The starting design was a 116-residue nanobody, set against an Immunity protein 35 domain-containing protein from Pedobacter. All the structures here were modeled, and every effect on binding is a prediction rather than a measurement.

Target sequence: MRQLDLVTEELEAYLNEKYKYVDDSLVVLSDDTIDRGQYWLFFYINRKYLETNDLSDIIVGNAPIIINKLTGEKHTTGTVYSIEYYMNEYEKKLMR

Starting nanobody: QVQLVESGGGLVQPRGSLRLSCAASGFTLDILIISWYRQAPGKEREMVSTIFIRSGRINYSDSVKGRFTISRDNAKNTVYLHMNSLKPEDTAVYYCNALNYGDTPWGQGTQVTVSS

The predicted pose of the binder on its target:
């Protein structure tokens, strides 16, 4: 989708503003984005791993990011629980 | 969370074939990438093949391209490595690995030995 592509690019830029590692950057895995109707859930990883295929190059702490389709608000999930847990917790917040 | 079990290793003659299996269990929706790696005695672990679970995108190392094929059986949550035209240089312990957003679980490894 055109809007999804734009949001993906903006998210990638946002993540890289804070990522200050030499010869590396963060990449959104756009083929893995989950569309839940009211929001998207994005996965990301570092470019160095994708290039080297060396697991010693993988970052940690790359919690998936939720973006609300209506508001554009970002919500960082976590790395401890399943993706289903994080989606369910976010959806509880959406119910009023 | 995610557990991986490799199987299918063994002793095989040169130019022979072998199929390795990597069975995943647990929170398999969390898996983004399944990869096969191998480690020969005295060498660093190296990538053999990678499959992106949702997109189906596949990569092979140059050393195995054209001889090995990675595939997936979604119903069994299993990824296969089909190895053909095996060479003594393919002798190694083969590991599968699952990449998710916070953990990179490994299987226990399965030995492949190609006689010289």

Residues are numbered sequentially along each chain, not by an antibody scheme. The nanobody's CDR1 lay against target S82 and I83 through F27, L29 and D30, while its L32 reached target D32 and F43. In CDR2, F52 met target L50, and R54 formed a salt bridge with target D32. In CDR3, L99 rested on target I45 and I58, and Y101 stretched from target F43 to I83. The framework joined in, with Y37, M47 and W106 covering target N53 and L55.

Each mutant was compared with the parent sequence, meaning the best design up to that point. The first, G102→V, replaced a CDR3 glycine that only grazed target T79. It looked like neither a better nor a worse binder in the prediction, so the parent stayed. Valine settled against T79, but contacts gained in CDR2 came with losses at target Y81 and I83, which may have evened things out.

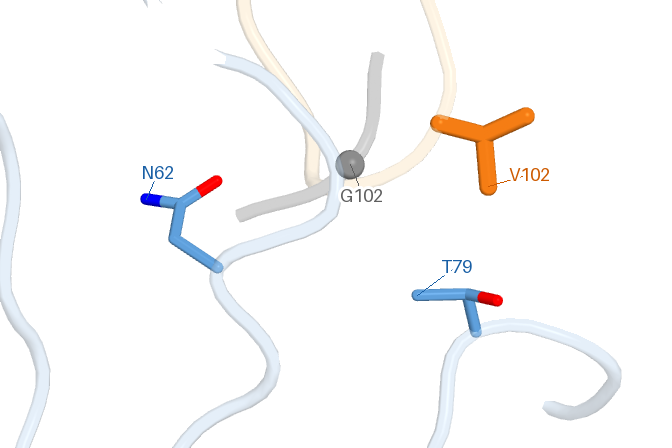
G102→V near target N62 and T79, with the old side chain in gray, the new one in orange and target residues in blue. Throughout, dashed lines are the polar contacts of just the one model drawn; only those that persist from model to model count as bonds in the text.

L29→D put a carboxylate in place of the CDR1 leucine that leaned on target I83. Recognition of the target was predicted to deteriorate, and the mutant could not be placed reliably. It gave up a hydrophobic contact and set a negative charge beside the binder's own D30, either of which might have unsettled the loop.

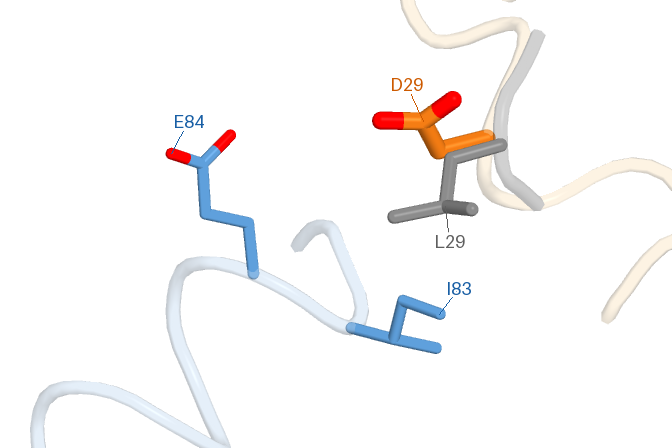
L29→D beside target I83 and E84.

L32→W/F52→Y/R54→F changed residues that touched target D32 and F43, L50, and D32, respectively. According to the prediction, the binder became worse at holding the target. No dependable pose emerged. Added bulk and the removal of the salt-bridging arginine are plausible causes, though the mutations cannot be judged separately.

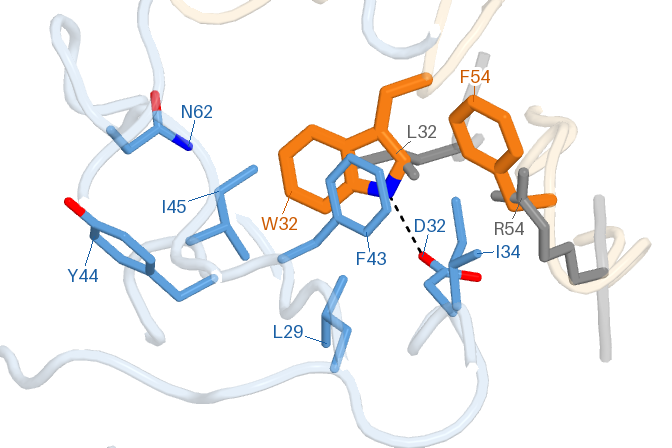
L32→W and R54→F among target L29, D32, I34 and F43.

L29→D/D30→S/G102→A altered the leucine on target I83, the aspartate that met S82 and hydrogen-bonded to the I83 backbone, and the glycine near T79. This mutant outperformed the parent in modeled binding and took its place. The new D29 hydrogen-bonded to the backbone of target I83 and E84, S30 only brushed I83, and A102 rested on T79. Aspartate suits the exposed backbone NH groups at the start of a helix, and that role seemed to pass from position 30 to 29. Since L29→D alone had fared worse, its value apparently depended on the accompanying mutations.

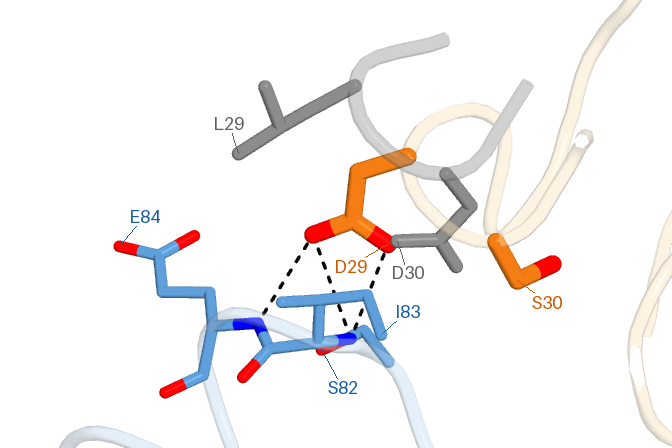
L29→D and D30→S next to target S82, I83 and E84.

Y101→A/T104→V came next, both in CDR3. The tyrosine now touched target N62, P64, T79 and I83 and hydrogen-bonded to the backbones of G61 and Y81, while the threonine lay on I58. Per the model, the pair probably enhanced recognition, and it became the parent. A101 kept the backbone-to-backbone bond with target G61 and the contacts with N62 and T79, so the ring seemed dispensable. V104 offered target I58 a fully nonpolar partner, but either mutation could have supplied the gain.

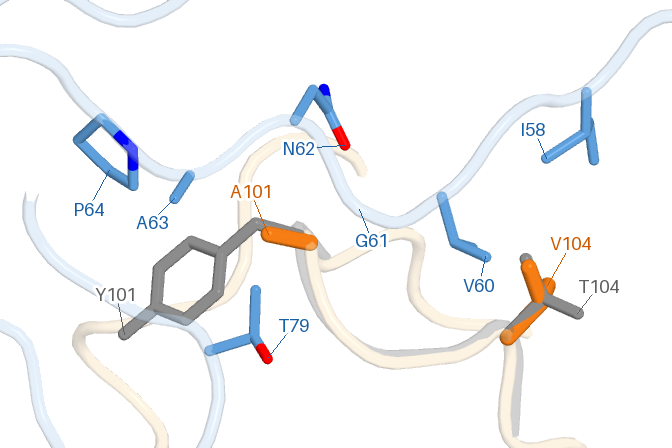
Y101→A and T104→V along target I58, G61, N62, P64 and T79.

S30→M lengthened the CDR1 serine at the edge of target I83. The variant looked like a far worse predicted binder, with no trustworthy placement on the target. A long side chain may have crowded the spot where the binder's D29 approached the helix.

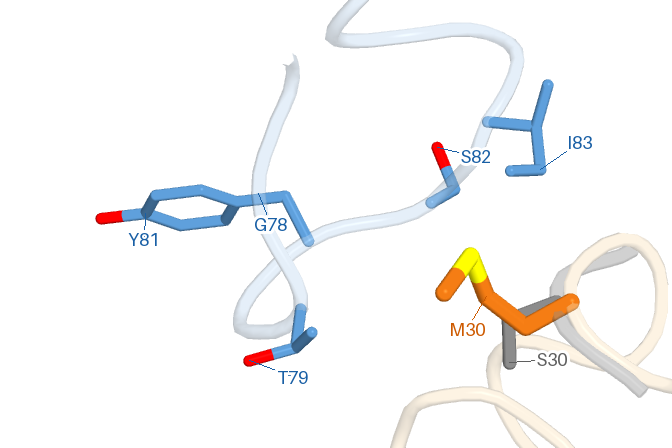
S30→M near target T79, Y81, S82 and I83.

L99→A trimmed the CDR3 leucine, which in this parent sat against target I45 and Y49. With that change, recognition was expected to deteriorate sharply. The model no longer settled on a binding arrangement. Alanine was probably too short to cover this hydrophobic patch.

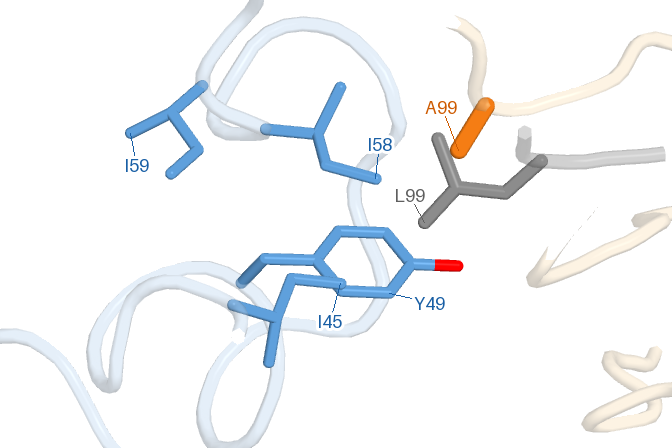
L99→A facing target I45, Y49, I58 and I59.

N100→T swapped a CDR3 residue that made only glancing contact with target V60. The prediction had the binder holding the target better, and the mutation was carried forward. Threonine merely skimmed target V60 and N62, so contacts do not explain the gain. Its branched side chain may have steadied the loop.

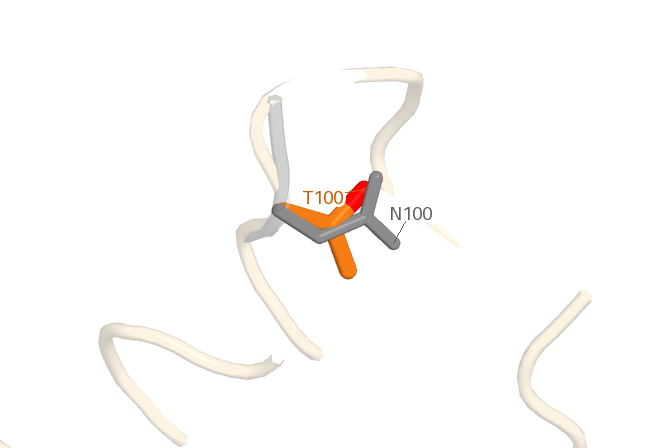
N100→T, with no target residue close enough to be drawn.

L32→T put a smaller, more polar residue where the CDR1 leucine met target F43. This binder outperformed the parent in the prediction and replaced it. T32 left F43 and made only light contact with target L29 and D32. Meanwhile the binder's R54 regained the salt bridge to target D32, which had lapsed along the way, though some other CDR2 contacts disappeared. The benefit may therefore have been indirect, through a better position for the arginine.

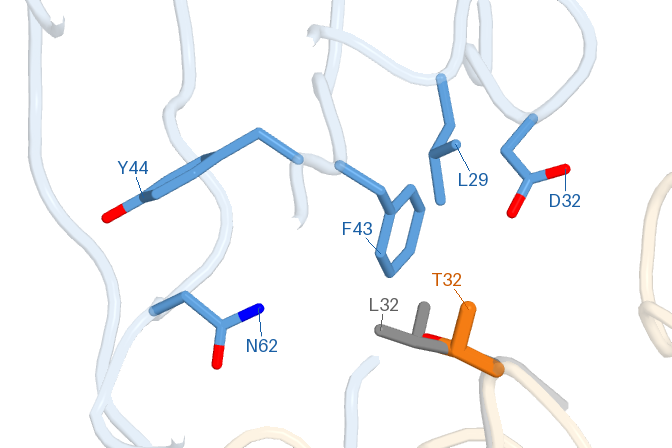
L32→T near target L29, D32 and F43.

L99→E brought a charge to the position resting on target I45 and Y49. Per the model, it probably impaired recognition severely, and the complex had no convincing pose. Burying a carboxylate against nonpolar side chains is costly, which would fit the earlier hint that this site wanted hydrophobic cover.

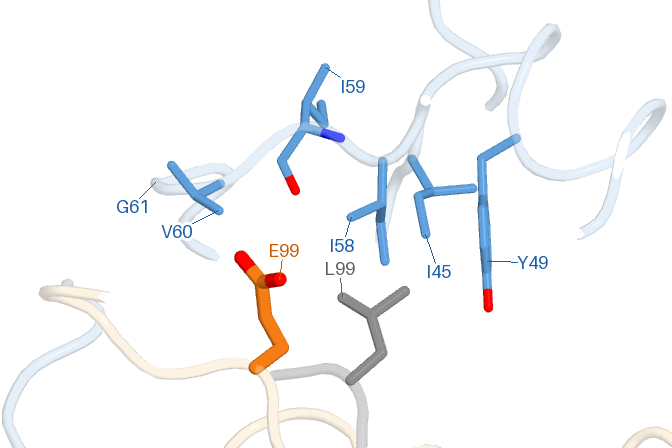
L99→E facing target I45, Y49, I58 and V60.

R54→N shortened and neutralized the CDR2 arginine that lay against target F43 and paired with D32. The result looked like a much worse binder in the prediction. Asparagine still hydrogen-bonded to target D32, but the salt bridge and its contact with F43 were gone. A short neutral amide apparently could not replace arginine's charge and reach.

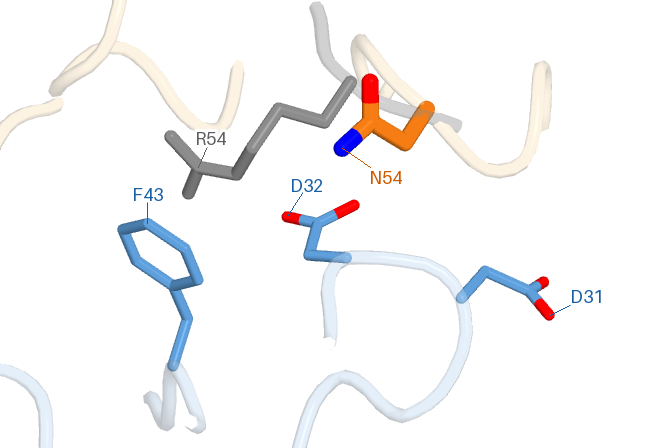
R54→N beside target D31, D32 and F43.

T32→I exchanged the threonine just within reach of target L29 and D32 for a larger hydrophobic residue. Recognition was predicted to deteriorate. Isoleucine restored contact with target F43, but R54 lost its salt bridge and A101 left target T79. This largely reversed the effects of L32→T, suggesting that the charge pair mattered more than touching F43 from this position.

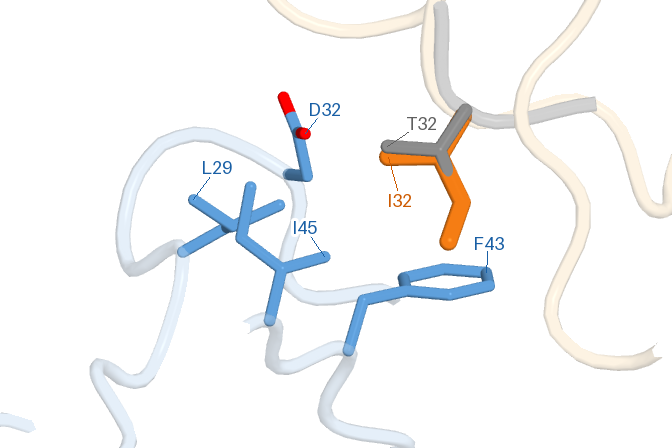
T32→I near target L29, D32, F43 and I45.

S30→L/D103→P changed two peripheral residues, one close to target I83 and the other to V60. According to the prediction, the binder became far worse at holding the target, and its placement was uncertain. Leucine may have crowded position 30, as suspected for methionine, though proline could also have distorted CDR3.

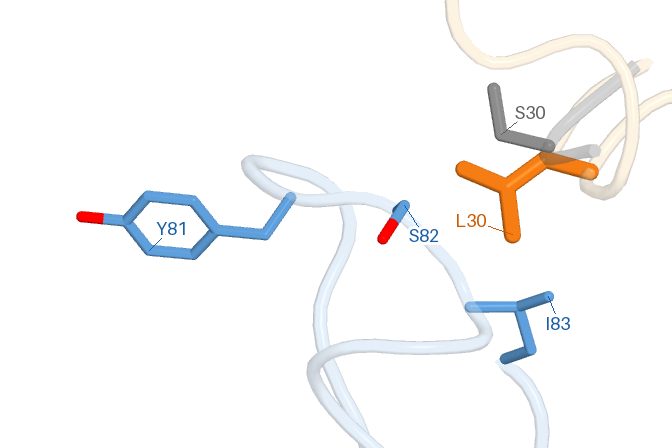
S30→L near target Y81, S82 and I83.

A101→W enlarged the alanine that touched target N62 and T79 and shared a backbone hydrogen bond with G61. The mutant fell far short of the parent in modeled binding. Tryptophan reached target P64 and I83 and added a backbone bond to N62. However, the binder's D29 lost its bond to the target E84 backbone, and R54 lost its salt bridge. The ring seemed to win local contacts by shifting the rest of the interface.

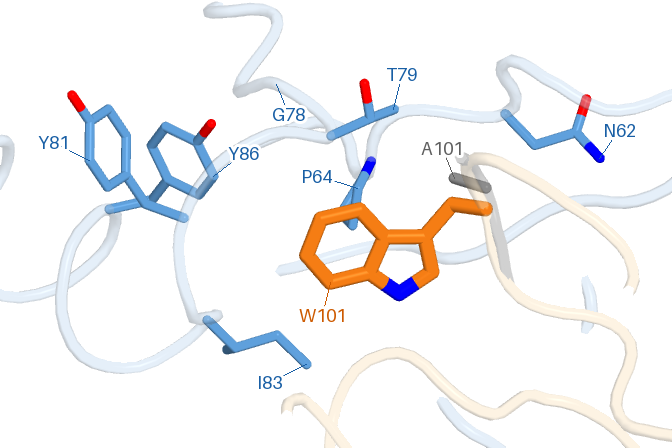
A101→W among target N62, P64, T79, Y81 and I83.

D29→I removed the aspartate bonded to the backbone of target I83 and E84, despite the like charge on E84 nearby. Per the model, this probably did great harm to recognition, and no reliable pose was found. Isoleucine cannot accept hydrogen bonds through its side chain, and with serine at position 30, no neighboring aspartate remained to take over.

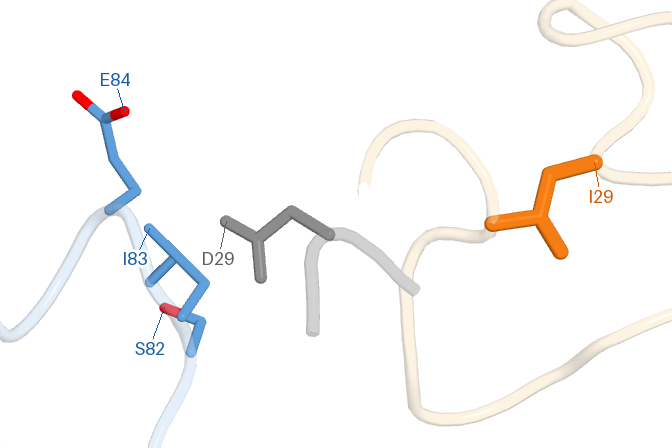
D29→I, laid onto the earlier design's pose, beside target S82, I83 and E84.

F27→W/D29→R/T100→M altered the phenylalanine on target Y81 and S82, the aspartate at I83 and E84, and the threonine near V60 and N62. The variant looked like a far worse predicted binder and could not be docked with confidence. Arginine might seem a natural partner for target E84, but it cannot accept the backbone bonds that aspartate did. The other mutations may also have contributed.

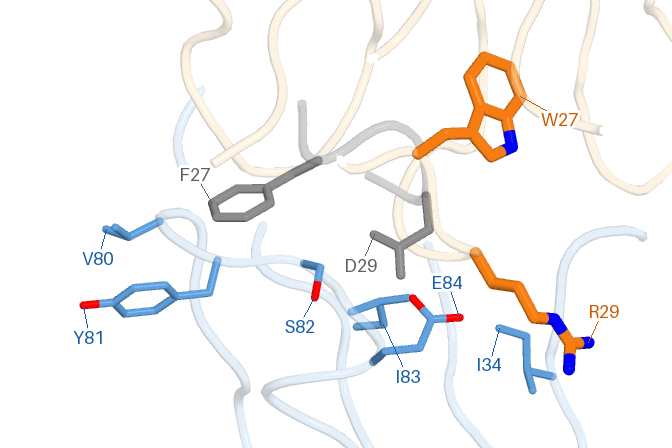
D29→R and F27→W around target Y81, S82, I83 and E84.

T32→V/L99→R/V104→A changed the residues near target L29 and D32, on I45 and Y49, and on I58, respectively. Recognition was expected to deteriorate greatly. R99 touched target Y49 and I58 and hydrogen-bonded to the I59 backbone, but left I45, while A104 stayed on I58. V32 met target F43 and the R54 salt bridge vanished, as it had with isoleucine. Both the uncovered I45 and the broken charge pair are plausible costs.

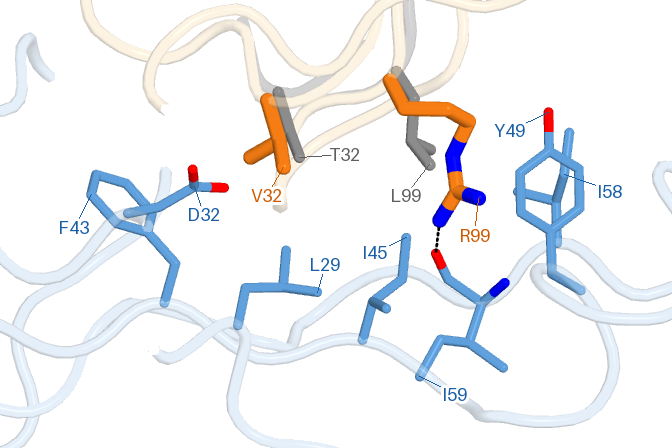
L99→R and T32→V among target D32, F43, I45, Y49, I58 and I59.

F27→S/D29→R replaced the ring against target Y81 and S82 along with the aspartate bonded to the I83 and E84 backbone. The prediction made this binder much worse at holding the target, with no clear pose. Losing both of CDR1's main contacts probably left the loop little to hold on with.

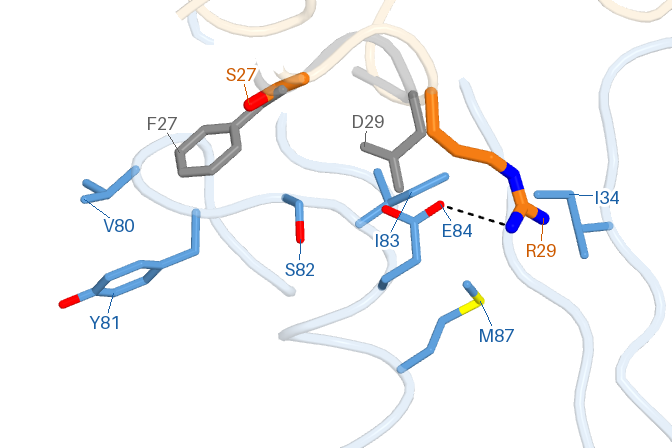
D29→R and F27→S around target Y81, S82, I83 and E84.

D29→V/F52→Y/S55→D changed that same aspartate, the phenylalanine on target L50, and a CDR2 serine at the fringe of target D31 and D32. This mutant trailed the parent badly in predicted binding, and its position on the target was unresolved. Valine could not supply the aspartate's hydrogen bonds, and D55 would bring a negative charge toward two target aspartates, but neither effect was isolated.

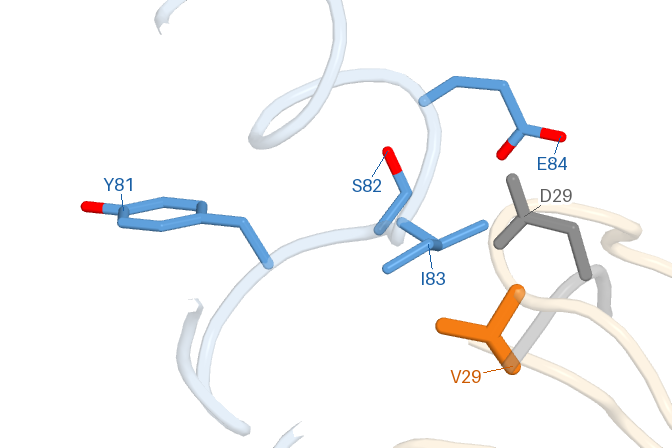
D29→V beside target Y81, S82, I83 and E84.

The best design overall was therefore the parent established by L32→T. It carried L29→D/D30→S/L32→T/N100→T/Y101→A/G102→A/T104→V, had a confidently modeled interface, and was predicted to bind far better than the starting nanobody.

Final nanobody: QVQLVESGGGLVQPRGSLRLSCAASGFTDSITIISWYRQAPGKEREMVSTIFIRSGRINYSDSVKGRFTISRDNAKNTVYLHMNSLKPEDTAVYYCNALTAADVPWGQGTQVTVSS

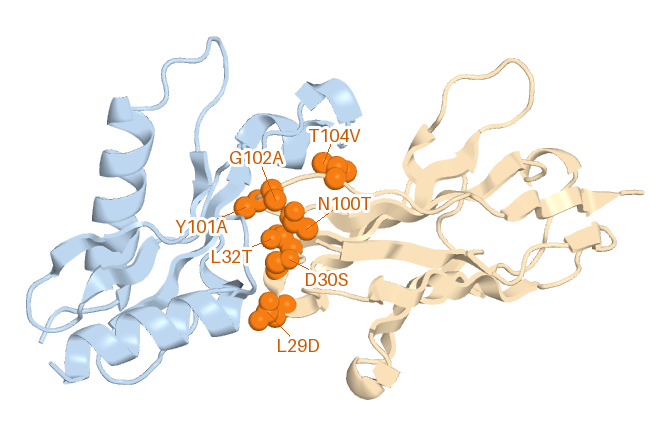
The whole final complex, with the target in pale blue, the binder in pale orange and the side chains that differ from the start as orange spheres.

For this target, the predictions favor three main anchors on the binder. One is aspartate at 29, accepting hydrogen bonds from the backbone of target I83 and E84, with a small serine beside it at 30. Another is arginine at 54, pairing with target D32 and lying against F43, apparently helped by a small polar threonine at 32. The third is leucine at 99, covering target I45 and Y49.

Around these, the predictions favor a compact CDR3, with threonine at 100, alanines at 101 and 102 close to target T79, a backbone bond from 101 to target G61, and valine at 104 on target I58. The binder's F27 on target Y81 and S82, F52 on L50, and Y37, M47 and W106 around N53 and L55 complete the interface, though none was tested alone.

The changes to avoid, by these predictions, are bulk at 30, tryptophan at 101, larger hydrophobic residues at 32, a shortened or charged side chain at 99, and removal of the aspartate at 29 or the arginine at 54. Extra local contact tended not to pay when it cost one of the anchors.